Antibody Fv variants against ribosomal protein bS16

The starting design was an antibody Fv that sat mainly on the helical, C-terminal part of small ribosomal subunit protein bS16 from Opitutus terrae.

Target sequence: MALKIRLTKVGSVHQPLYRVVVAEARSRRDGDAVENLGTYTPKSKGSPIKLNMERVDYWLSKGALPTNTMHAMIKKARRSAAAQAEAAPAASA

Starting design: VH: QVQLQESGPGLVKPSQTLSLTCSFSGFLLTSDTDLIGWIRQPSGKGLEWLAYIESDDDIAYNPSLKSRLTISKDTSKNQVSLKITSVTAADTAVYFCAREEGTALEYWGQGTLVTVSS VL: DIQMTQSTSSLSASVGDRVTITCRASQRINGLLAWYQQKPGKAVKLLIYYASRLHSGVPSRFSGSGSGTDYTLTISSLQQEDFATYFCQQDKSAPWTFGQGTKLEIK

Folding the sequences together gives this model.
Amino acid sequence: MALKIRLTKVGSVHQPLYRVVVAEARSRRDGDAVENLGTYTPKSKGSPIKLNMERVDYWLSKGALPTNTMHAMIKKARRSAAAQAEAAPAASA
Amino acid sequence: QVQLQESGPGLVKPSQTLSLTCSFSGFLLTSDTDLIGWIRQPSGKGLEWLAYIESDDDIAYNPSLKSRLTISKDTSKNQVSLKITSVTAADTAVYFCAREEGTALEYWGQGTLVTVSS
Amino acid sequence: DIQMTQSTSSLSASVGDRVTITCRASQRINGLLAWYQQKPGKAVKLLIYYASRLHSGVPSRFSGSGSGTDYTLTISSLQQEDFATYFCQQDKSAPWTFGQGTKLEIK
Repeated sequence: MALKIRLTKVGSVHQPLYRVVVAEARSRRDGDAVENLGTYTPKSKGSPIKLNMERVDYWLSKGALPTNTMHAMIKKARRSAAAQAEAAPAASA
Repeated sequence: QVQLQESGPGLVKPSQTLSLTCSFSGFLLTSDTDLIGWIRQPSGKGLEWLAYIESDDDIAYNPSLKSRLTISKDTSKNQVSLKITSVTAADTAVYFCAREEGTALEYWGQGTLVTVSS
Repeated sequence: DIQMTQSTSSLSASVGDRVTITCRASQRINGLLAWYQQKPGKAVKLLIYYASRLHSGVPSRFSGSGSGTDYTLTISSLQQEDFATYFCQQDKSAPWTFGQGTKLEIK
């Protein structure tokens, strides 16, 4: 049974929110997630994509397959993390 | 229909600033995962990524060129611009802009040749 | 930085041949690799993303495979329109880097 990384809709029709989950490919969409990896809030003013990238990378290394949407969001999250690391001042010497 | 078109000066003298514009149509740069990138190709050589700018104004530059590059966008004109300062003959190349719609660079312009020569 | 190497700069092949083009990353890229086709005077086309996912509209004779550092593009039965230059690209991290290209020529 292959694992997937996908969105699960949570929240209301008027305030759509999504959880990013690892789940078995044939599980019900609102069913038993193996792990919650973060959230997606479309068009949010701040950071719409919030992912635990250490756990994302772990599951990718175990062969979990992102949906096309999650593939795009993981890439955006990596770019955002890299941008923040580059902009941060050196805190310790 | 998604289209991107590069425009540039054709010929630039050494030490000057190269200015490029990517004009695009058929989409708005508004998706949380959209970006426009610049890639160049010297004659008979490989592709070199230069920079990208995302719909949320996140920017990245190729570190080997970062001190000379500035990317910006003007959403009211559907344009993304790239400037390269202090050009040399090594900057002679075909310059492409391309859009990532979330998968990879799936839409490319046809490219514009820029020659740096005295 | 992640360097991408396409060790073969050109290949000669005939229509109907099975062609394999290889690409090696200097470090593991977790399948974050795309393949592009370039023909003179034409826009570059995306063929494959995420190592093995076929981009919409690309003929099924194209396929991608690989993991870790070693990746391949395969054309199962070469057609006349497939003579072009092929580039791999890693999109794991900036700077995005491309292989040097493999030119596929008529034998």

All structures and effects on binding were computed, not measured, and each outcome reflects how a prediction model judged the interface. Binder residues are marked HC (heavy chain) or LC (light chain), and unmarked residues belong to the target. Numbering is sequential along each chain and follows no antibody scheme.

The heavy chain faced a basic stretch of the target. HC E54, HC D56 and HC D58 in CDR-H2 formed salt bridges with K76, while HC E100 and LC D91, in the CDR3 loops, paired with K75. Target R79 lay against HC L35 and HC Y52 and paired with HC E54 and HC E100. On the light chain, LC Y49, LC Y50 and LC R53 covered P66, N68 and H71. At the edges, HC D32 reached Y40 and P48, and framework HC K66 paired with E86.

Round 1 made the CDR-H3 substitution HC T103L, and predicted affinity rose. The threonine had hydrogen-bonded to H71 and K75 through its backbone. Leucine kept those bonds and laid its larger, nonpolar side chain against N68 and H71, which probably explained the gain. This variant became the reference, the best design so far and the base for further substitutions.

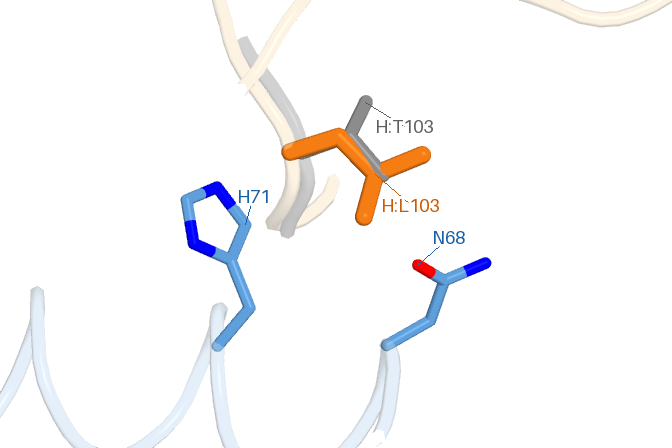
HC T103L beside target N68 and H71, with the old side chain gray, the new one orange and target residues blue. Dashes in these pictures mark polar contacts in a single prediction; some don't hold up in repeat predictions, and the text doesn't count them.

Round 2 combined HC D32P/E54D/G102E with LC L32F, and predicted affinity rose slightly. In CDR-L1, leucine had touched only K75, whereas the broader phenylalanine lay against L60, H71, I74, K75 and R78. In CDR-H1, HC P32 gave up Y40 and P48 for a backbone hydrogen bond to R79. HC D54 kept the salt bridges to K76 and R79, and HC E102 only grazed the target. The ring was a plausible contributor, though its effect was not isolated. All four substitutions were carried into the reference.

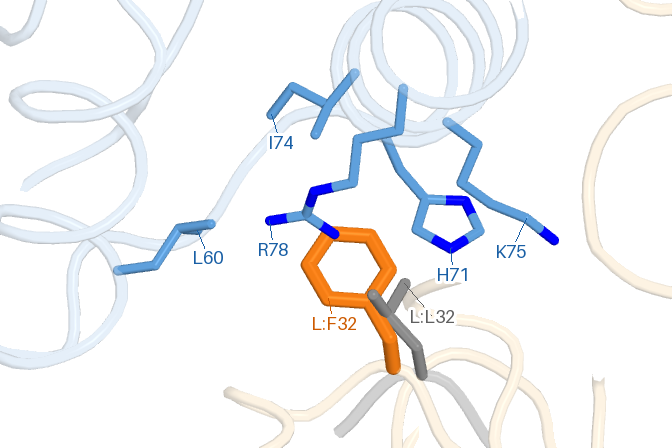
LC L32F among target L60, H71, I74, K75 and R78.

With HC D58K and LC F32I/P95Y in round 3, predicted affinity fell. HC D58 had paired with K76 and hydrogen-bonded to S80; lysine kept only a contact with A83 and brought positive charge toward a basic surface. LC I32 retained just H71 from the patch the ring had covered. LC Y95 gained a hydrogen bond to E86, apparently too little to compensate.

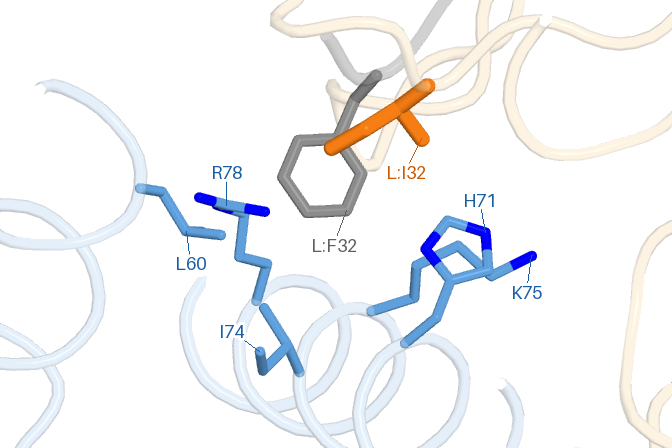
LC F32I with target L60, H71, I74, K75 and R78.

Round 4 tried HC L28S/D54L/D58K with LC F32I. Predicted affinity fell sharply, and the pose shifted. HC K58 and LC I32 again shed contacts, and HC L54 rested on R79 without the aspartate's salt bridges. HC position 28 had no lasting contact in either form. Removing a further acid from CDR-H2 may have deepened the fall relative to round 3.

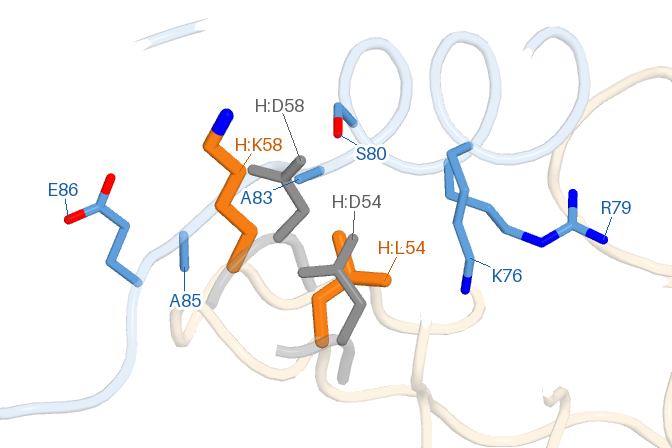
HC D54L/D58K near target K76, R79, S80 and A83, with the old binder laid onto the new pose.

Round 5 tested HC D58I alone, and predicted affinity held about level. Isoleucine gave up the salt bridge to K76 and the hydrogen bond to S80 but packed against R79 and S80. Nonpolar contact seemed a fair exchange for charge here, perhaps because HC D54 and HC D56 still paired with K76. The round 2 design remained the reference.

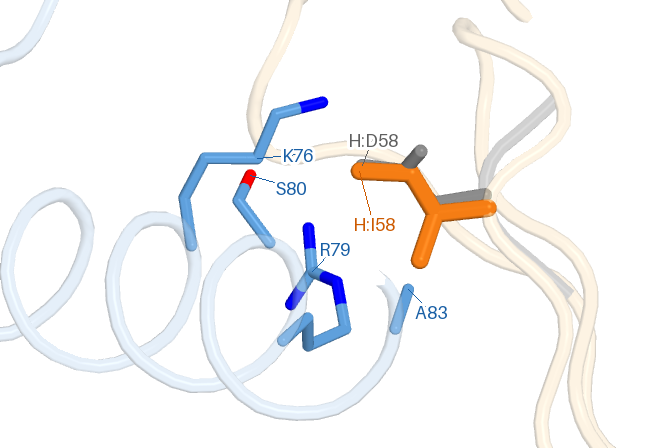
HC D58I beside target K76, R79, S80 and A83.

Restoring the starting residue with HC P32D in round 6 left predicted affinity essentially unchanged. Aspartate regained the hydrogen bond to Y40 and kept the backbone bond to R79, while HC E100 lost its salt bridge to R79. The proline was therefore unlikely to have driven the gain in round 2.

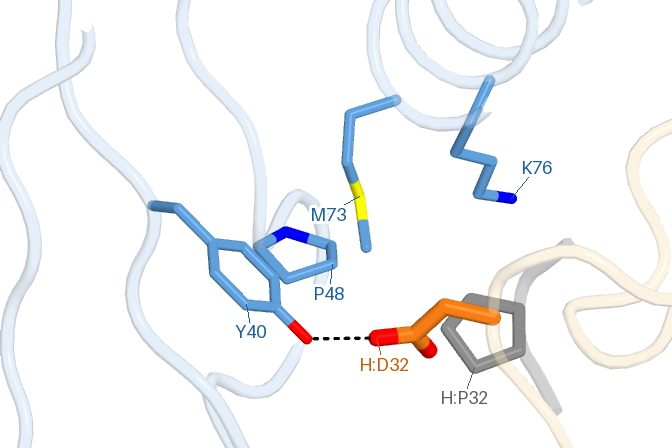
HC P32D with target Y40, P48, M73 and K76.

In round 7, HC E102S made little difference to predicted affinity. Glutamate had only brushed N68, T69, H71 and A72, and serine stayed similarly loose near H71 and A72. Neither length nor charge appeared to matter much at this CDR-H3 position.

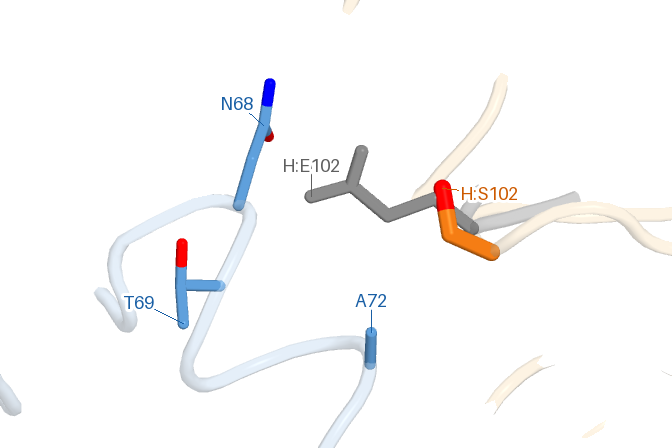
HC E102S near target N68, T69 and A72.

Round 8 joined HC E100D to LC N30L/Y50W/D91Q, and predicted affinity fell steeply. LC Q91 replaced a salt bridge and packing against K75 with a neutral hydrogen bond. The bulkier LC W50 kept P66 and H71 and added L60, LC L30 moved from L60 to D57 and S61, and HC D100 preserved its salt bridges. Lost charge pairing at K75 was a likely cause, although the tryptophan could also have disturbed the fit.

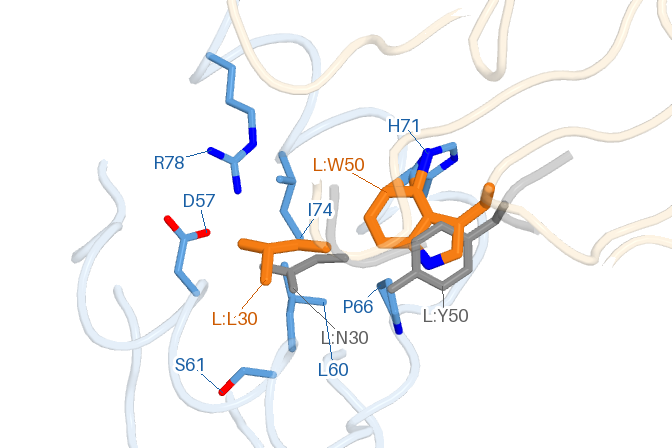
LC N30L/Y50W with target D57, L60, S61, P66 and H71.

After HC Y52Q/D58L/L103N and LC R53H in round 9, predicted affinity fell. HC Q52 scarcely reached R79, on which the tyrosine ring had rested, and the shorter LC H53 lost arginine's hydrogen bonds to N68 and the P66 backbone. HC L58 packed along R79, S80 and A83, and HC N103 hydrogen-bonded to H71 and the N68 backbone. The losses seemed to outweigh these additions.

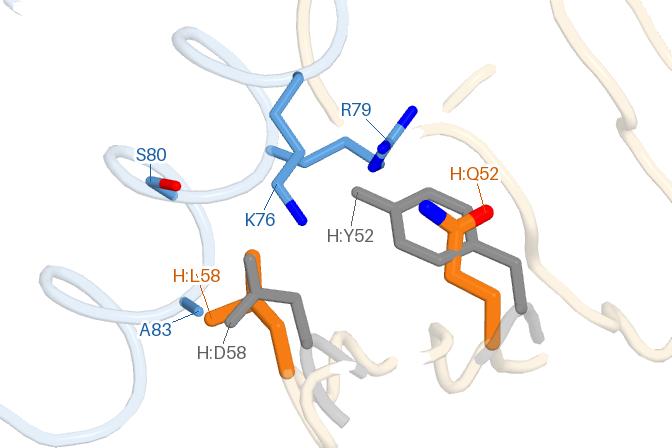
HC Y52Q/D58L beside target K76, R79, S80 and A83.

Round 10 changed only the light chain, with LC N30S/Y50N/R53W/K92W, and predicted affinity dropped. In CDR-L2, LC N50 hydrogen-bonded to N68 and H71 but no longer covered P66, and LC W53 made none of the arginine's bonds. LC S30 drew back from L60, while LC W92 spread over D57, L60 and R78. As in round 9, a looser hold around P66 may have been costly.

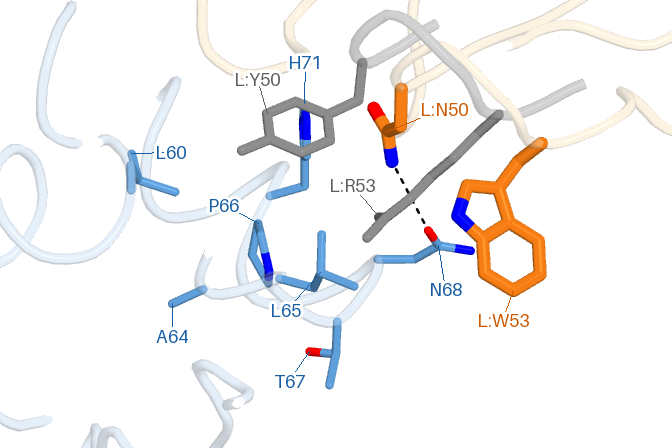
LC Y50N/R53W near target L60, the A64 to T67 loop, N68 and H71.

HC Y52D/D56E with LC K92W, in round 11, also lowered predicted affinity. HC D52 exchanged ring packing on R79 for a salt bridge and a backbone hydrogen bond. HC E56 still paired with K76, though HC D58 no longer did, and LC W92 repeated its broad contacts. R79 may have been better served by an aromatic neighbor than by another acid, but the tryptophan could not be cleared of a part in the fall.

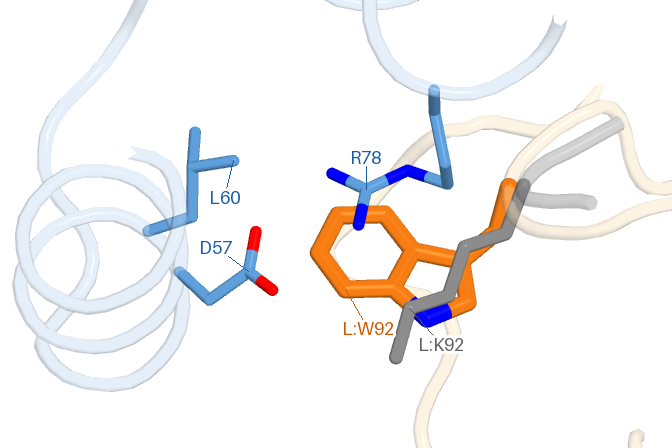
LC K92W with target D57, L60 and R78.

Round 12 introduced HC D54Y by itself, with no clear change in predicted affinity. Tyrosine lost the salt bridges to K76 and R79 but lay against both side chains and hydrogen-bonded to R79. Lysine and arginine have long nonpolar stems and can associate with aromatic rings, which may be why the charge was replaceable.

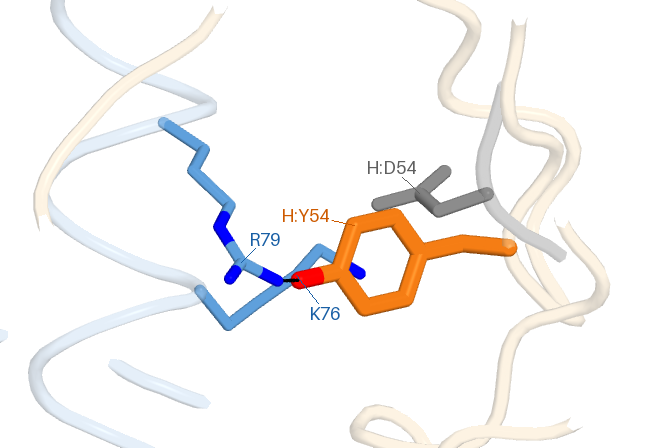
HC D54Y beside target K76 and R79.

For LC K92L in round 13, predicted affinity stayed about the same. The CDR-L3 lysine had packed against R78, whereas leucine bonded to it through the backbone. Removing a positive charge beside an arginine might have been expected to help, but it brought no evident benefit alone.

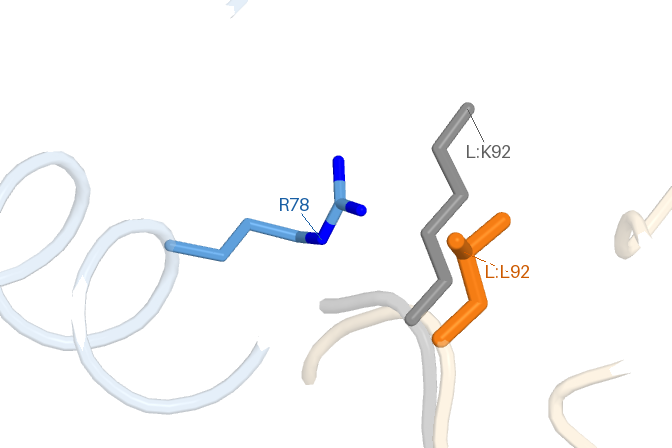
LC K92L next to target R78.

Round 14 combined HC E100D with LC N30L/D91E/K92Y, and predicted affinity was steady. HC D100 and LC E91 both paired with K75, though the former lost R79. LC L30 touched D57, L60 and S61, and LC Y92 lay on R78. Because HC E100D and LC N30L were shared with round 8, that earlier fall more probably came from LC D91Q, LC Y50W or both.

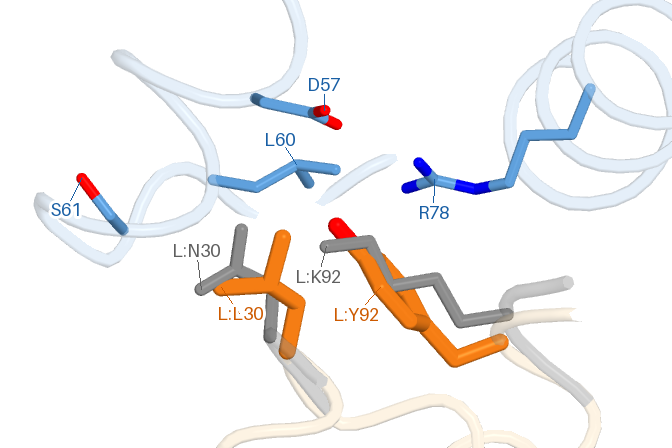
LC N30L/K92Y with target D57, L60, S61 and R78.

In round 15, HC P32D/D56E/E102M hardly moved predicted affinity. HC D32 returned to Y40 and P48, HC E56 kept the K76 salt bridge while reaching P48, and HC M102 settled against N68 and A72. These added contacts appeared to be worth little.

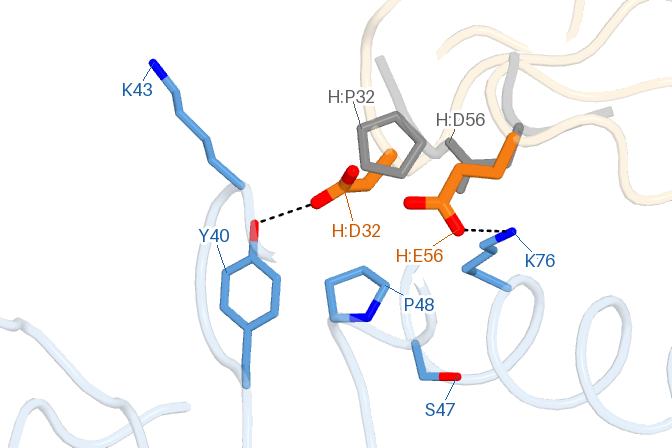
HC P32D/D56E near target Y40, K43, S47, P48 and K76.

Round 16 made HC Y52E/D54E/D58Q and LC Y49T, and predicted affinity fell. HC E52 formed a salt bridge with R79 in place of ring packing, while HC E54 lost its own bridge to R79 and HC Q58 kept only A83. In the framework, LC T49 lost the tyrosine's hold on N68. The result echoed round 11, though the cause again could not be narrowed to one position. The reference was still the round 2 design.

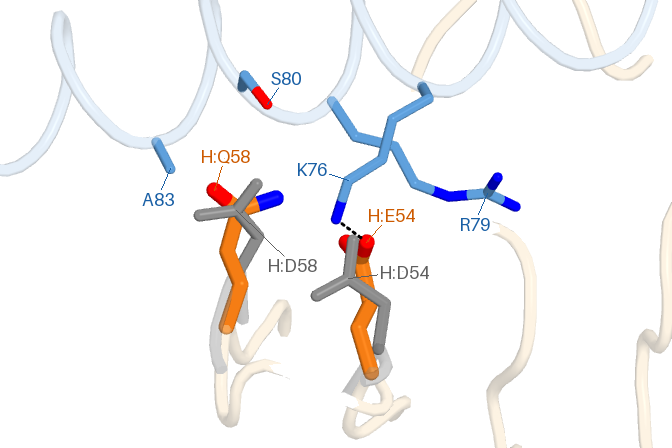
HC D54E/D58Q beside target K76, R79, S80 and A83.

Round 17 brought together HC D58I/L103T and LC K92Y, and predicted affinity rose slightly. LC Y92 kept the packing on R78, added a backbone bond to it, and reached D57 with both ring contact and a hydrogen bond. HC I58 packed on R79 and S80 as in round 5. HC T103 gave up N68 but kept its backbone bond to K75. The D57 contact may have helped, yet LC K92Y had been part of a neutral set in round 14, and HC L103T undid the favorable substitution of round 1. The credit thus belonged to the combination, which became the reference.

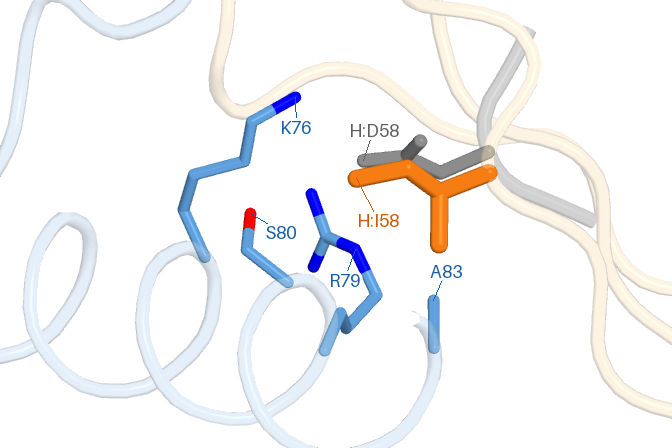
HC D58I with target K76, R79, S80 and A83.

LC Y92F in round 18 left predicted affinity about where it was. Phenylalanine lost the hydrogen bond to D57 but preserved the other contacts with D57 and R78, suggesting that the hydroxyl contributed little. The reference kept its tyrosine.

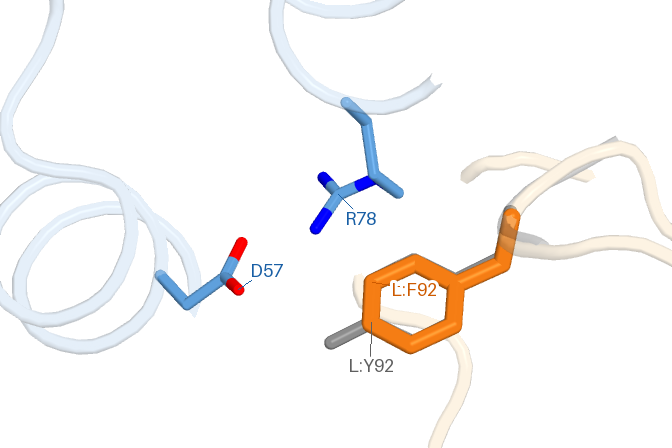
LC Y92F beside target D57 and R78.

Round 19 tried HC D54E/I58T/E100D/A104P, and predicted affinity showed no clear change. The exchanged acids maintained their salt bridges, HC E54 with K76 and R79 and HC D100 with K75. HC T58 lost the packing on R79 and S80, and HC position 104 remained at the margin of the interface. Acid length seemed flexible, and the isoleucine's packing dispensable in this setting.

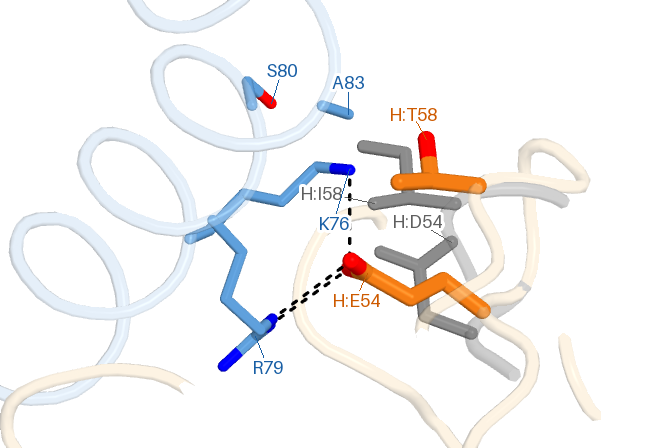
HC D54E/I58T near target K76, R79, S80 and A83.

The best design overall was that of round 17, which differed from the start by HC D32P/E54D/D58I/G102E and LC L32F/K92Y. Its predicted affinity was far above that of the starting design, and its interface was modelled with confidence.

Final design: VH: QVQLQESGPGLVKPSQTLSLTCSFSGFLLTSPTDLIGWIRQPSGKGLEWLAYIDSDDIIAYNPSLKSRLTISKDTSKNQVSLKITSVTAADTAVYFCAREEETALEYWGQGTLVTVSS VL: DIQMTQSTSSLSASVGDRVTITCRASQRINGFLAWYQQKPGKAVKLLIYYASRLHSGVPSRFSGSGSGTDYTLTISSLQQEDFATYFCQQDYSAPWTFGQGTKLEIK

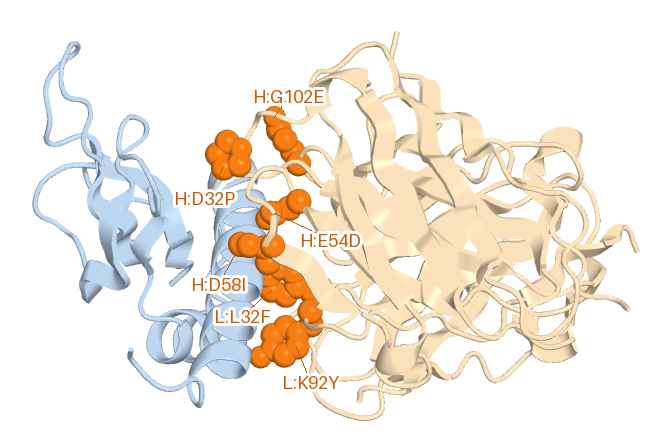
The whole final complex, with the target pale blue, the binder pale orange and side chains that differ from the start as orange spheres.

The predictions favored a binder that met target K75, K76 and R79 with a mixture of acids and aromatic rings. For K75, that meant acids at LC 91 and HC 100, where aspartate and glutamate were both tolerated. For K76 and R79, it meant acids at HC 54 and HC 56, with tyrosine an acceptable alternative at HC 54, and the ring of HC Y52 against R79. On the neighboring surface, they favored LC F32 over the patch around L60, H71 and I74, and LC Y49, LC Y50 and LC R53 around P66, N68 and H71. Tyrosine or phenylalanine at LC 92 suited D57 and R78.

There was more freedom at HC 32 and HC 102, and HC 58 accepted aspartate, isoleucine or threonine. Leucine at HC 103 helped in the starting background, but the best design did without it. The predictions disfavored sets that put lysine at HC 58, leucine at HC 54, isoleucine at LC 32 or tryptophan at LC 92, that neutralized LC D91, or that replaced HC Y52, LC Y49, LC Y50 or LC R53. Each of these was tried only alongside other substitutions, so their individual costs remained uncertain.